Side-chain changes in a minibinder against a fungal phosphatase domain

The target was a phosphotyrosine protein phosphatase I domain-containing protein from the Agaricomycotina fungi, and the chain used may represent just one domain of it.

Target sequence: MASTSDAPQLKVLIVCLGNICRSPMGEAVLQDIAKKRGLDIVVDSCGTAGYHVGDEPDERTIAVCQKHGVPISSHARKVAKSDFTQFTHILASDENNFKNLISIKPENATAEVRLWGSYLDGKSIPDPYYGRTNAFENVFQQCVRLSNAFLDDVTAKANL

The binder was a three-helix protein of 63 residues.

Starting binder sequence: QSIFAVLEKILTDSELKKVRMAYDFAHFGRKVGRKAAAGEPDEEAARELQDMYDQLMRALFGN

Predicted structure:
């Protein structure tokens, strides 16, 4: 359905496993790019598992965001049923995250739930958690590409 | 600079992964234990902790 300038505000939830690496980075990057485009969107992130609830982002995620001048501040939380009606878009970092989201999606969900990569190349964001610090730069650059692809898609639809 | 930033400079990939897994198990175990001690046990979190333990033991002694 084509959107007009009066369309509801975009509210985007970025999802990964633990909400300390990929999704806080994706949240920060998407918010930064949206602001630079002059777009007023709400961005948040969460995890499919509770391993890190309450934790700050991984130090390597913080470092790479700082290196690129991208603000980041969050505390890990687990996806809640209410997210599926509070957000317009729920973007999974990888296929396992996507499967998890679909398995818990409530009957009254209104959010569009997709693999984030489906906006660009269909690829998952590899989990850098057990890797080395240099893998986080690669994830950062992928988040930039995915953020631009997502915003290009949703703004093009709004202009129709 | 965290202990992991220091360890990354001296450990192999396999060693570093094992240390991170052990840290995660201990860290999450404390969270689960605090909730149980407070009278608010979380059965799903306990299952997640067991899964982490199984993965850690396989990394240390199996495969």
């Amino acid at each position: 359905m084509a959107s007009t300038s009066d369309a509801p505000q975009l509210k985007v939830l970025i999802v990964c496993l633990g909400n300390i690496c990929r999704s806080p980075m994706g949240e920060a990057v998407l918010q930064d790019i949206a602001k630079k485009r002059g777009l007023d969107i709400v961005v948040d992130s969460c995890g499919t598992a509770g391993y890190h609830v309450g934790d700050e982002p991984d130090e390597r995620t913080i470092a790479v965001c700082q290196k690129h001048g991208v603000p980041i501040s969050s505390h890990a939380r687990k996806v809640a049923k209410s997210d599926f009606t509070q957000f317009t878009h729920i973007l999974a970092s990888d296929e396992n995250n996507f499967k998890n989201l679909i398995s818990i999606k409530p009957e009254n969900a209104t959010a569009e739930v997709r693999l984030w990569g489906s906006y660009l190349d269909g690829k998952s964001i590899p989990d850098p958690y057990y890797g080395r610090t240099n893998a986080f730069e690669n994830v950062f650059q992928q988040c930039v590409r995915l953020s631009n692809a997502f915003l290009d898609d949703v703004t093009a639809k709004a202009n129709l | 600079q965290s202990i992991f930033a220091v360890l990354e400079k001296i450990l192999t990939d396999s060693e570093l992964k094992k240390v991170r897994m052990a840290y995660d198990f201990a860290h999450f175990g404390r969270k689960v234990g605090r909730k149980a001690a407070a009278g608010e046990p979380d059965e799903e979190a306990a299952r997640e902790l067991q899964d982490m333990y199984d993965q850690l033991m396989r990394a240390l002694f199996g495969n």

The site on the target consisted mostly of loops, which supplied T48 through V53, D55, D58, K78, and Y129 through R132. Helices contributed E59, R60, T133 and N134. All structures and changes in binding described here came from a computational model, and none was observed experimentally. Each variant was built from and compared with the template, meaning the best design up to that point. Every substitution was in the binder.

1. The substitution L11R was made, and the predicted outcome was a decline in binding, so the template stayed as it was. L11, in the loop before helix 2, had hydrogen-bonded to target R132 through its backbone. The variant could not be placed reliably on the target. Arginine has the same backbone, so that contact did not explain the result; perhaps the leucine had helped hold the loop in shape.

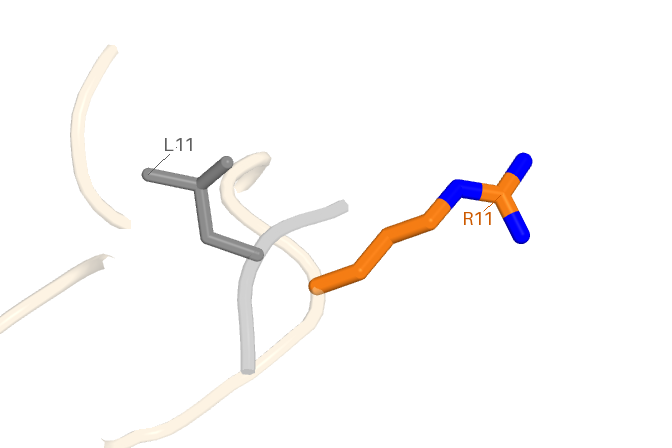
L11R overlaid on the earlier pose, with the old side chain gray and the new one orange; target residues, blue in the close-ups, are too distant to appear here. Throughout, dashed lines are the polar contacts of just the one model drawn; the text follows the consensus of the predictions, so the two can differ.

2. Given T12I, the binder was expected to bind far worse, and the substitution was dropped. T12 had only grazed target R132, too little to account for the variant's failure to dock convincingly. It lay just before helix 2, where a small polar side chain can cap exposed backbone NH groups. Isoleucine cannot do this, which may have mattered.

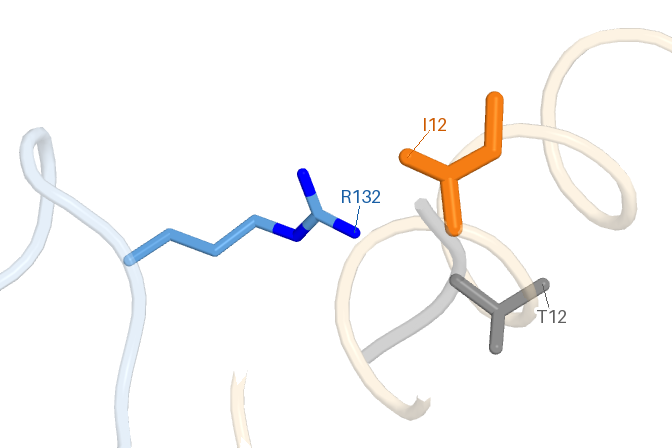
T12I overlaid on the earlier pose, near target R132.

3. For the E44K variant, the modelled interface bound worse, and glutamate was retained. E44, on helix 3, had formed a salt bridge with target K78, whereas the variant's placement was uncertain. Reversing the charge probably turned an attraction into a repulsion between lysines.

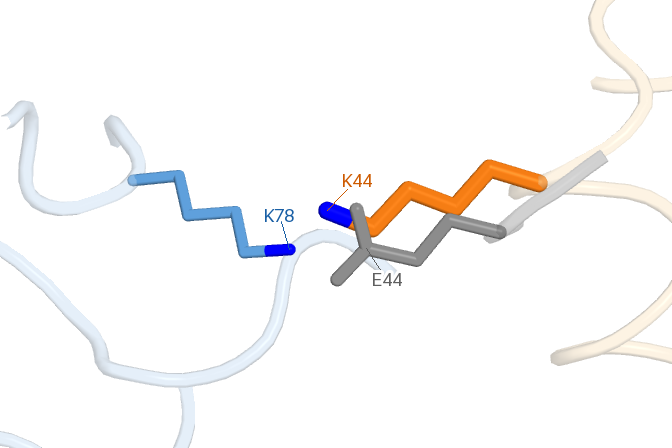
E44K with target K78.

4. E8A, K17L and R20P were made together, and the predicted outcome was a steep decline, so none was kept. E8, on helix 1, had packed against and hydrogen-bonded to target R132 and T133, while K17 and R20, on helix 2, had rested on target Y130. No dependable binding arrangement emerged. Alanine lacks glutamate's polar group and proline disrupts helices, but the effects could not be separated.

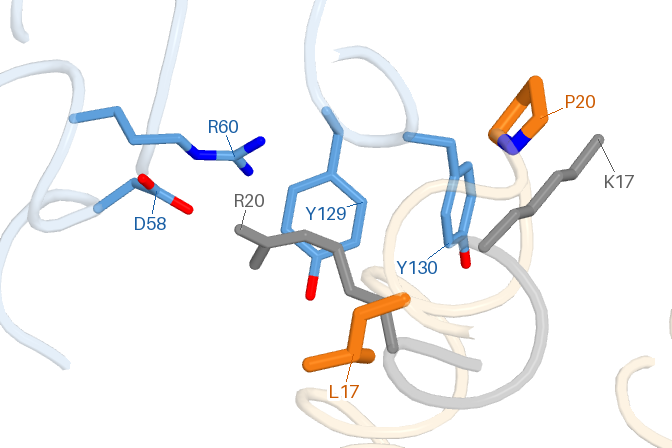
R20P and K17L overlaid on the earlier pose, with target D58, R60, Y129 and Y130.

5. With F4V, the binder was predicted to bind worse, and the template was unchanged. F4, on helix 1, had made no lasting contact with the target, yet the variant had no well-defined position on it. The contacts offered no explanation. Possibly the ring had supported the binder's own fold in a way the smaller valine could not.

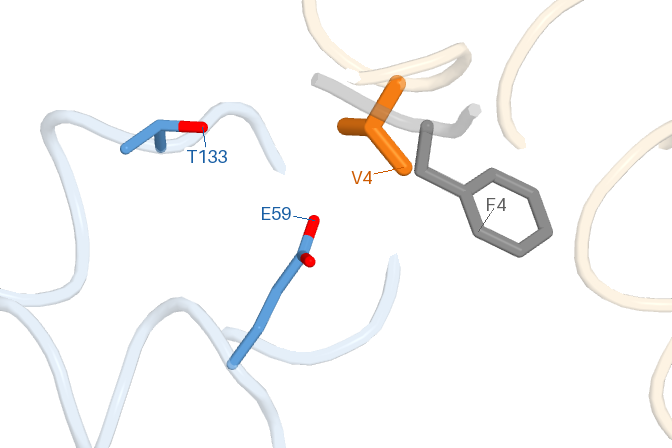
F4V with target E59 and T133.

6. For the D13W variant, the computed interface bound about as well as before, and the substitution was not adopted. D13, at the start of helix 2, had packed on target R132 and formed a salt bridge with it. Tryptophan instead hydrogen-bonded to the backbone of target Y130 and lay against G131. Elsewhere, binder H27 gained packing on target D55, and binder E8 lost packing on target T133. The gains and losses appeared to cancel.

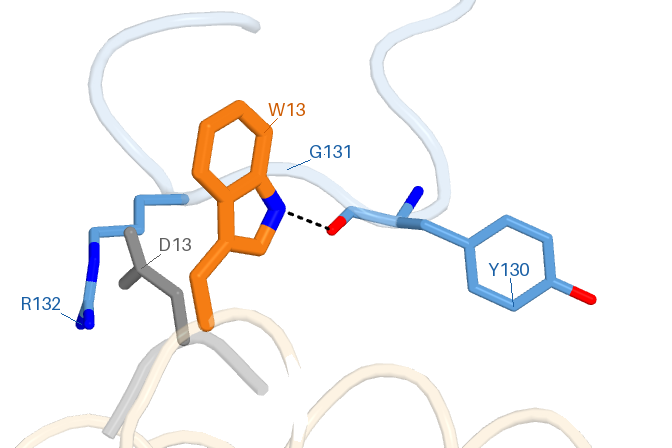
D13W with target Y130, G131 and R132.

7. The substitution H27R was made, and the predicted outcome was an improvement, so this variant became the template. H27, on helix 2, had hydrogen-bonded to target D55, and arginine formed a salt bridge with the same residue. Histidine is mostly uncharged at neutral pH, so a full positive charge on a longer side chain was probably a better match for the aspartate.

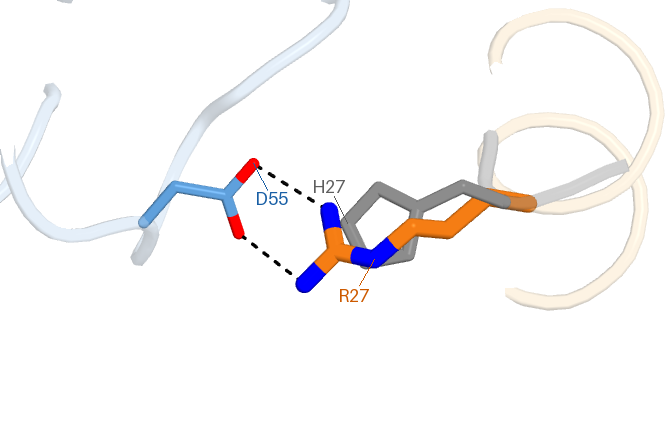
H27R with target D55.

8. Given F28Y, the binder was expected to bind much as before, and the template kept its phenylalanine. Both rings packed from helix 2 against target G50 and Y51. The added hydroxyl found no hydrogen-bonding partner on the target, suggesting that the ring did the work.

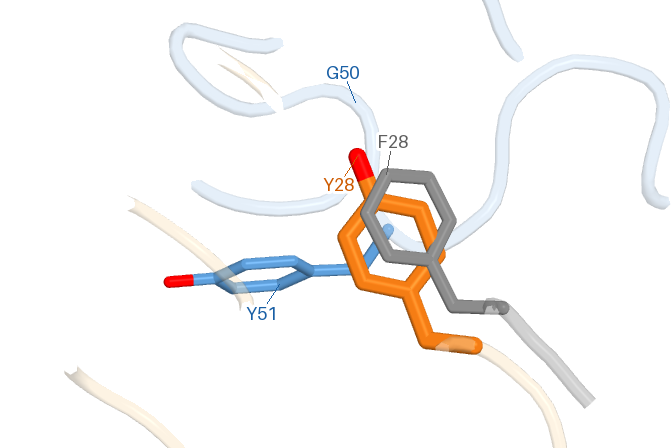
F28Y with target G50 and Y51.

9. For the variant combining R20F, M21R and E44I, the modelled interface bound far worse, and it was set aside. R20 and M21 had packed on target Y130, and E44 had paired with target K78. No trustworthy complex was obtained. R20F removed a positive charge from beside target R60, but M21R added one at a hydrophobic contact, and E44I removed the acid facing K78. No single substitution could be blamed.

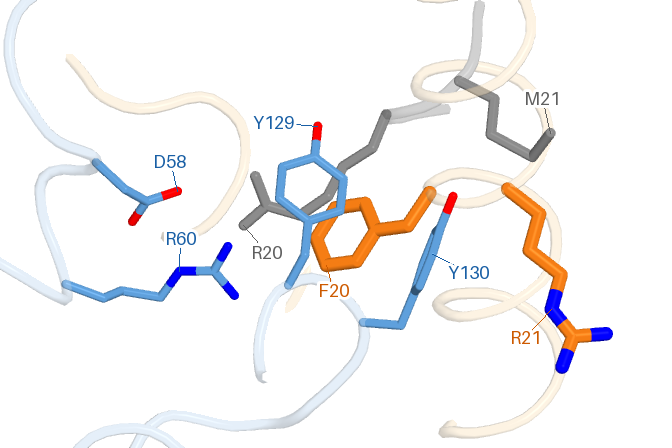
R20F and M21R with target D58, R60, Y129 and Y130.

10. The substitution K31V was made, and the predicted outcome was a decline, so lysine stayed. From helix 2, K31 had hydrogen-bonded to the backbone of target V53 and formed a salt bridge with D55. Valine made no persistent contact, presumably being too short and nonpolar for this loop. Binder R27 gained a hydrogen bond to the backbone of target Y51, while binder S2 lost its backbone bond to target E59.

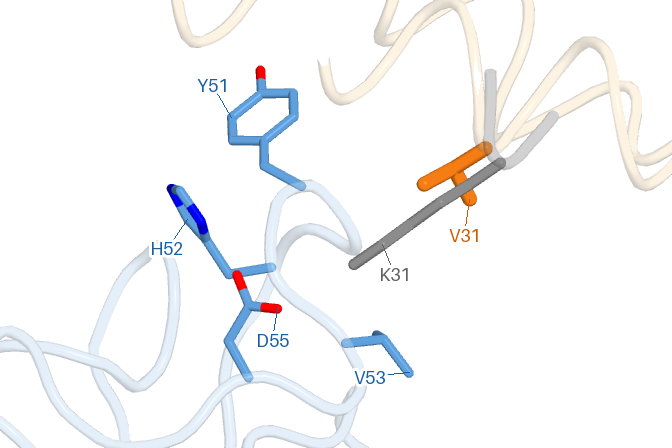
K31V with target Y51, H52, V53 and D55.

11. With S2G, E8W and E48P together, the binder was predicted to bind far worse, and all were discarded. S2, near the N terminus, had hydrogen-bonded to target E59, and E8 had engaged target R132 and T133. E48, on helix 3, had packed on target A49 and Y51, hydrogen-bonded to the G50 backbone and paired with K78. The variant's docking was unresolved. Either the lost polar groups or a proline within the helix could have been responsible.

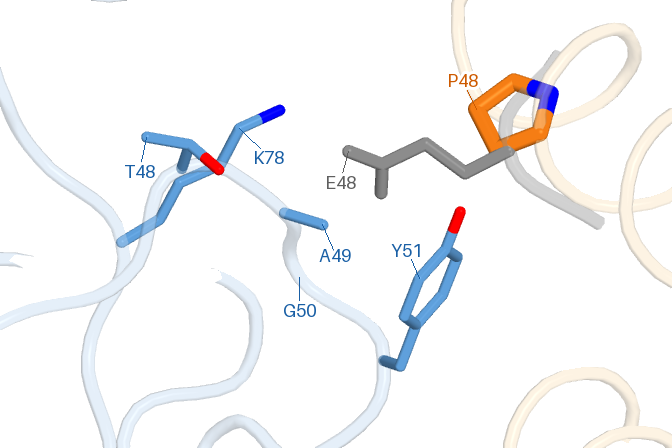
E48P overlaid on the earlier pose, with target T48, A49, G50, Y51 and K78.

12. For the F28V variant, the computed interface bound worse, and it was not carried forward. F28 had covered target G50 and Y51, and with valine the binder had no reliable placement. Since tyrosine had been tolerated, the position seemed to need a broad, flat side chain, able to lie close over the glycine and reach the neighboring ring.

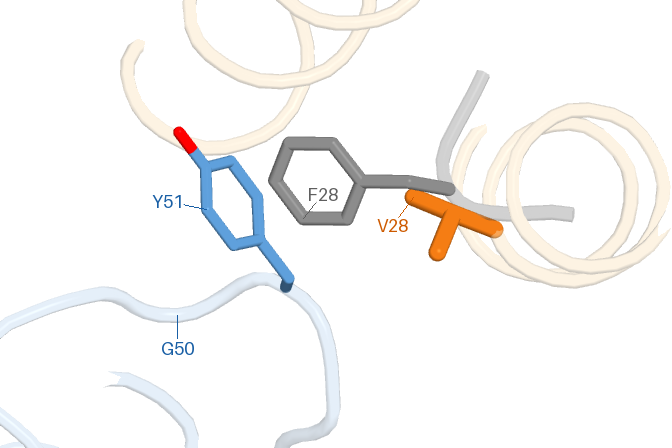
F28V with target G50 and Y51.

13. K31R and M52L were made together, and the predicted outcome was an improvement, giving a new template. Where K31 had engaged target V53 and D55, arginine hydrogen-bonded to the backbone of G50, Y51 and V53, without the salt bridge. Its guanidinium group can donate to several carbonyls at once, which plausibly suited this loop. On helix 3, L52 packed on target Y51 as methionine had. Neither substitution was tested alone, so the gain belonged to the pair.

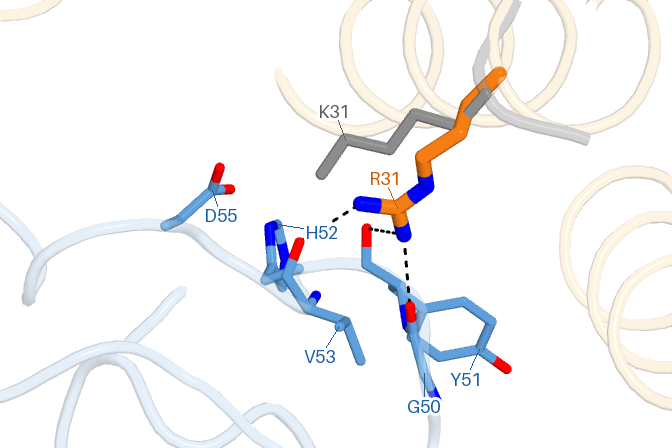
K31R with target G50, Y51, H52, V53 and D55.

14. Given D24L, the binder was expected to bind better, and this variant became the template. D24, on helix 2, had hydrogen-bonded to target Y129 and Y130 and packed on Y129. Leucine gave up those bonds and packed on both Y51 and Y129. Binder L16 also came to rest on target R132, while binder E48 lost its packing on Y51. Burying a carboxylate among aromatic rings probably cost more in lost hydration than its hydrogen bonds repaid.

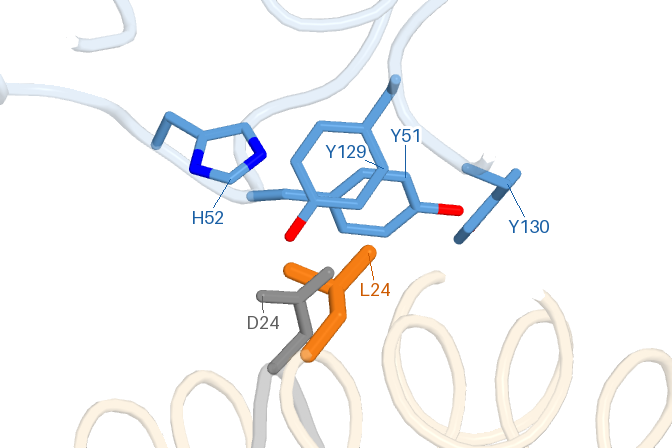
D24L with target Y51, H52, Y129 and Y130.

15. For the variant combining T12N, F28Y and E44D, the modelled interface bound better, and all were carried forward. Each preserved its predecessor's role: N12 brushed target R132, Y28 packed on G50 and Y51, and D44 paired with K78. Asparagine, like threonine, can also cap a helix. Binder E48 regained packing on target Y51 and added a backbone hydrogen bond with it, while binder R31 lost its bond to that residue. F28Y had made little difference in an earlier template, and the source of this gain remained unclear.

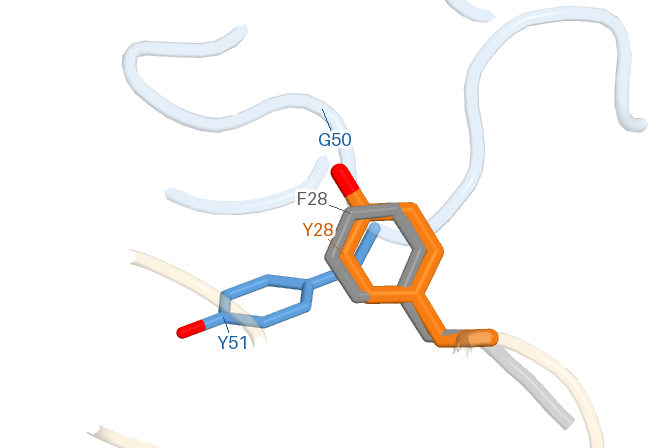
F28Y with target G50 and Y51.

16. The substitution L24D was made, and the predicted outcome was a decline, so leucine was retained. L24 had packed on target Y129. Aspartate kept that contact and restored the hydrogen bonds to Y129 and Y130, while binder E48 lost its backbone bond with target Y51. The comparison had now favored leucine in both directions, supporting the inference that a nonpolar side chain suited this spot despite making no hydrogen bonds.

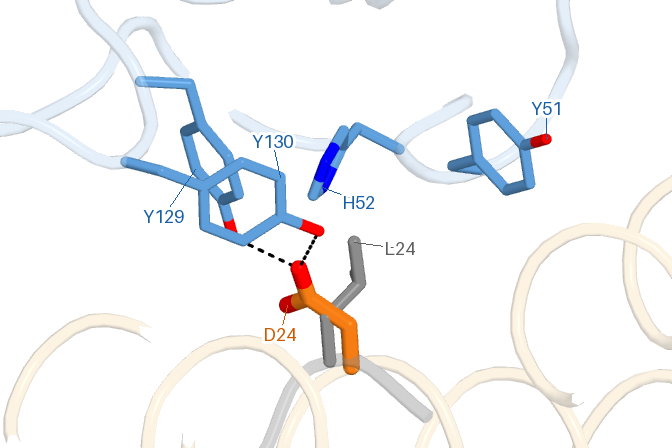
L24D with target Y51, H52, Y129 and Y130.

The best design overall was variant 15, which carried T12N, D24L, H27R, F28Y, K31R, E44D and M52L. It was predicted to bind far better than the starting design, and its interface was modelled with confidence.

Final binder sequence: QSIFAVLEKILNDSELKKVRMAYLFARYGRRVGRKAAAGEPDEDAARELQDLYDQLMRALFGN

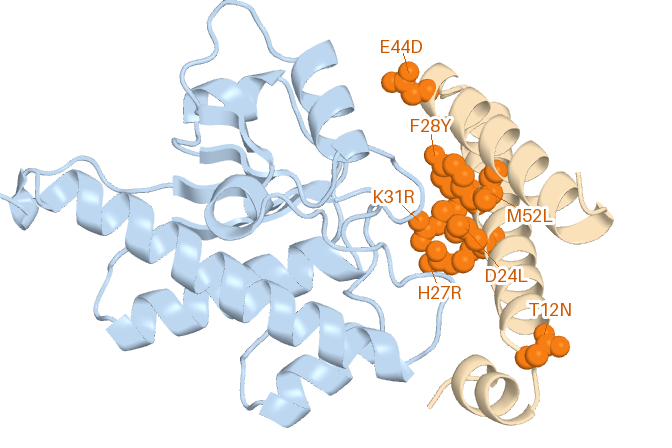
The whole final complex, with the target pale blue, the binder pale orange and the side chains that differ from the start as orange spheres.

The predictions favored a binder that covered the target's tyrosines with nonpolar surface and matched the charges around them. Helix 2 carried much of the interface. Position 24 did better with leucine than aspartate against target Y129, and position 28 needed an aromatic ring over target G50 and Y51. Arginine was favored at 27, opposite target D55. Position 31 called for a long, positive hydrogen-bond donor, and in the final model its arginine reached both the target's V53 backbone and D55.

On helix 3, the predictions favored an acid at 44 facing target K78, accompanied by E48 and by L52 on target Y51. Binder E8 met target R132 and T133, and binder K17, R20 and M21 lay on target Y130. These accompanying residues were never varied singly, so their individual importance remained uncertain. Position 13 accepted either aspartate or tryptophan.

The predictions disfavored a positive charge at 44, valine at 28 or 31, and both combinations that put proline into a helix. They also favored keeping F4, L11 and a small polar residue at 12, whose side chains had little contact with the target but may have held the binder in shape.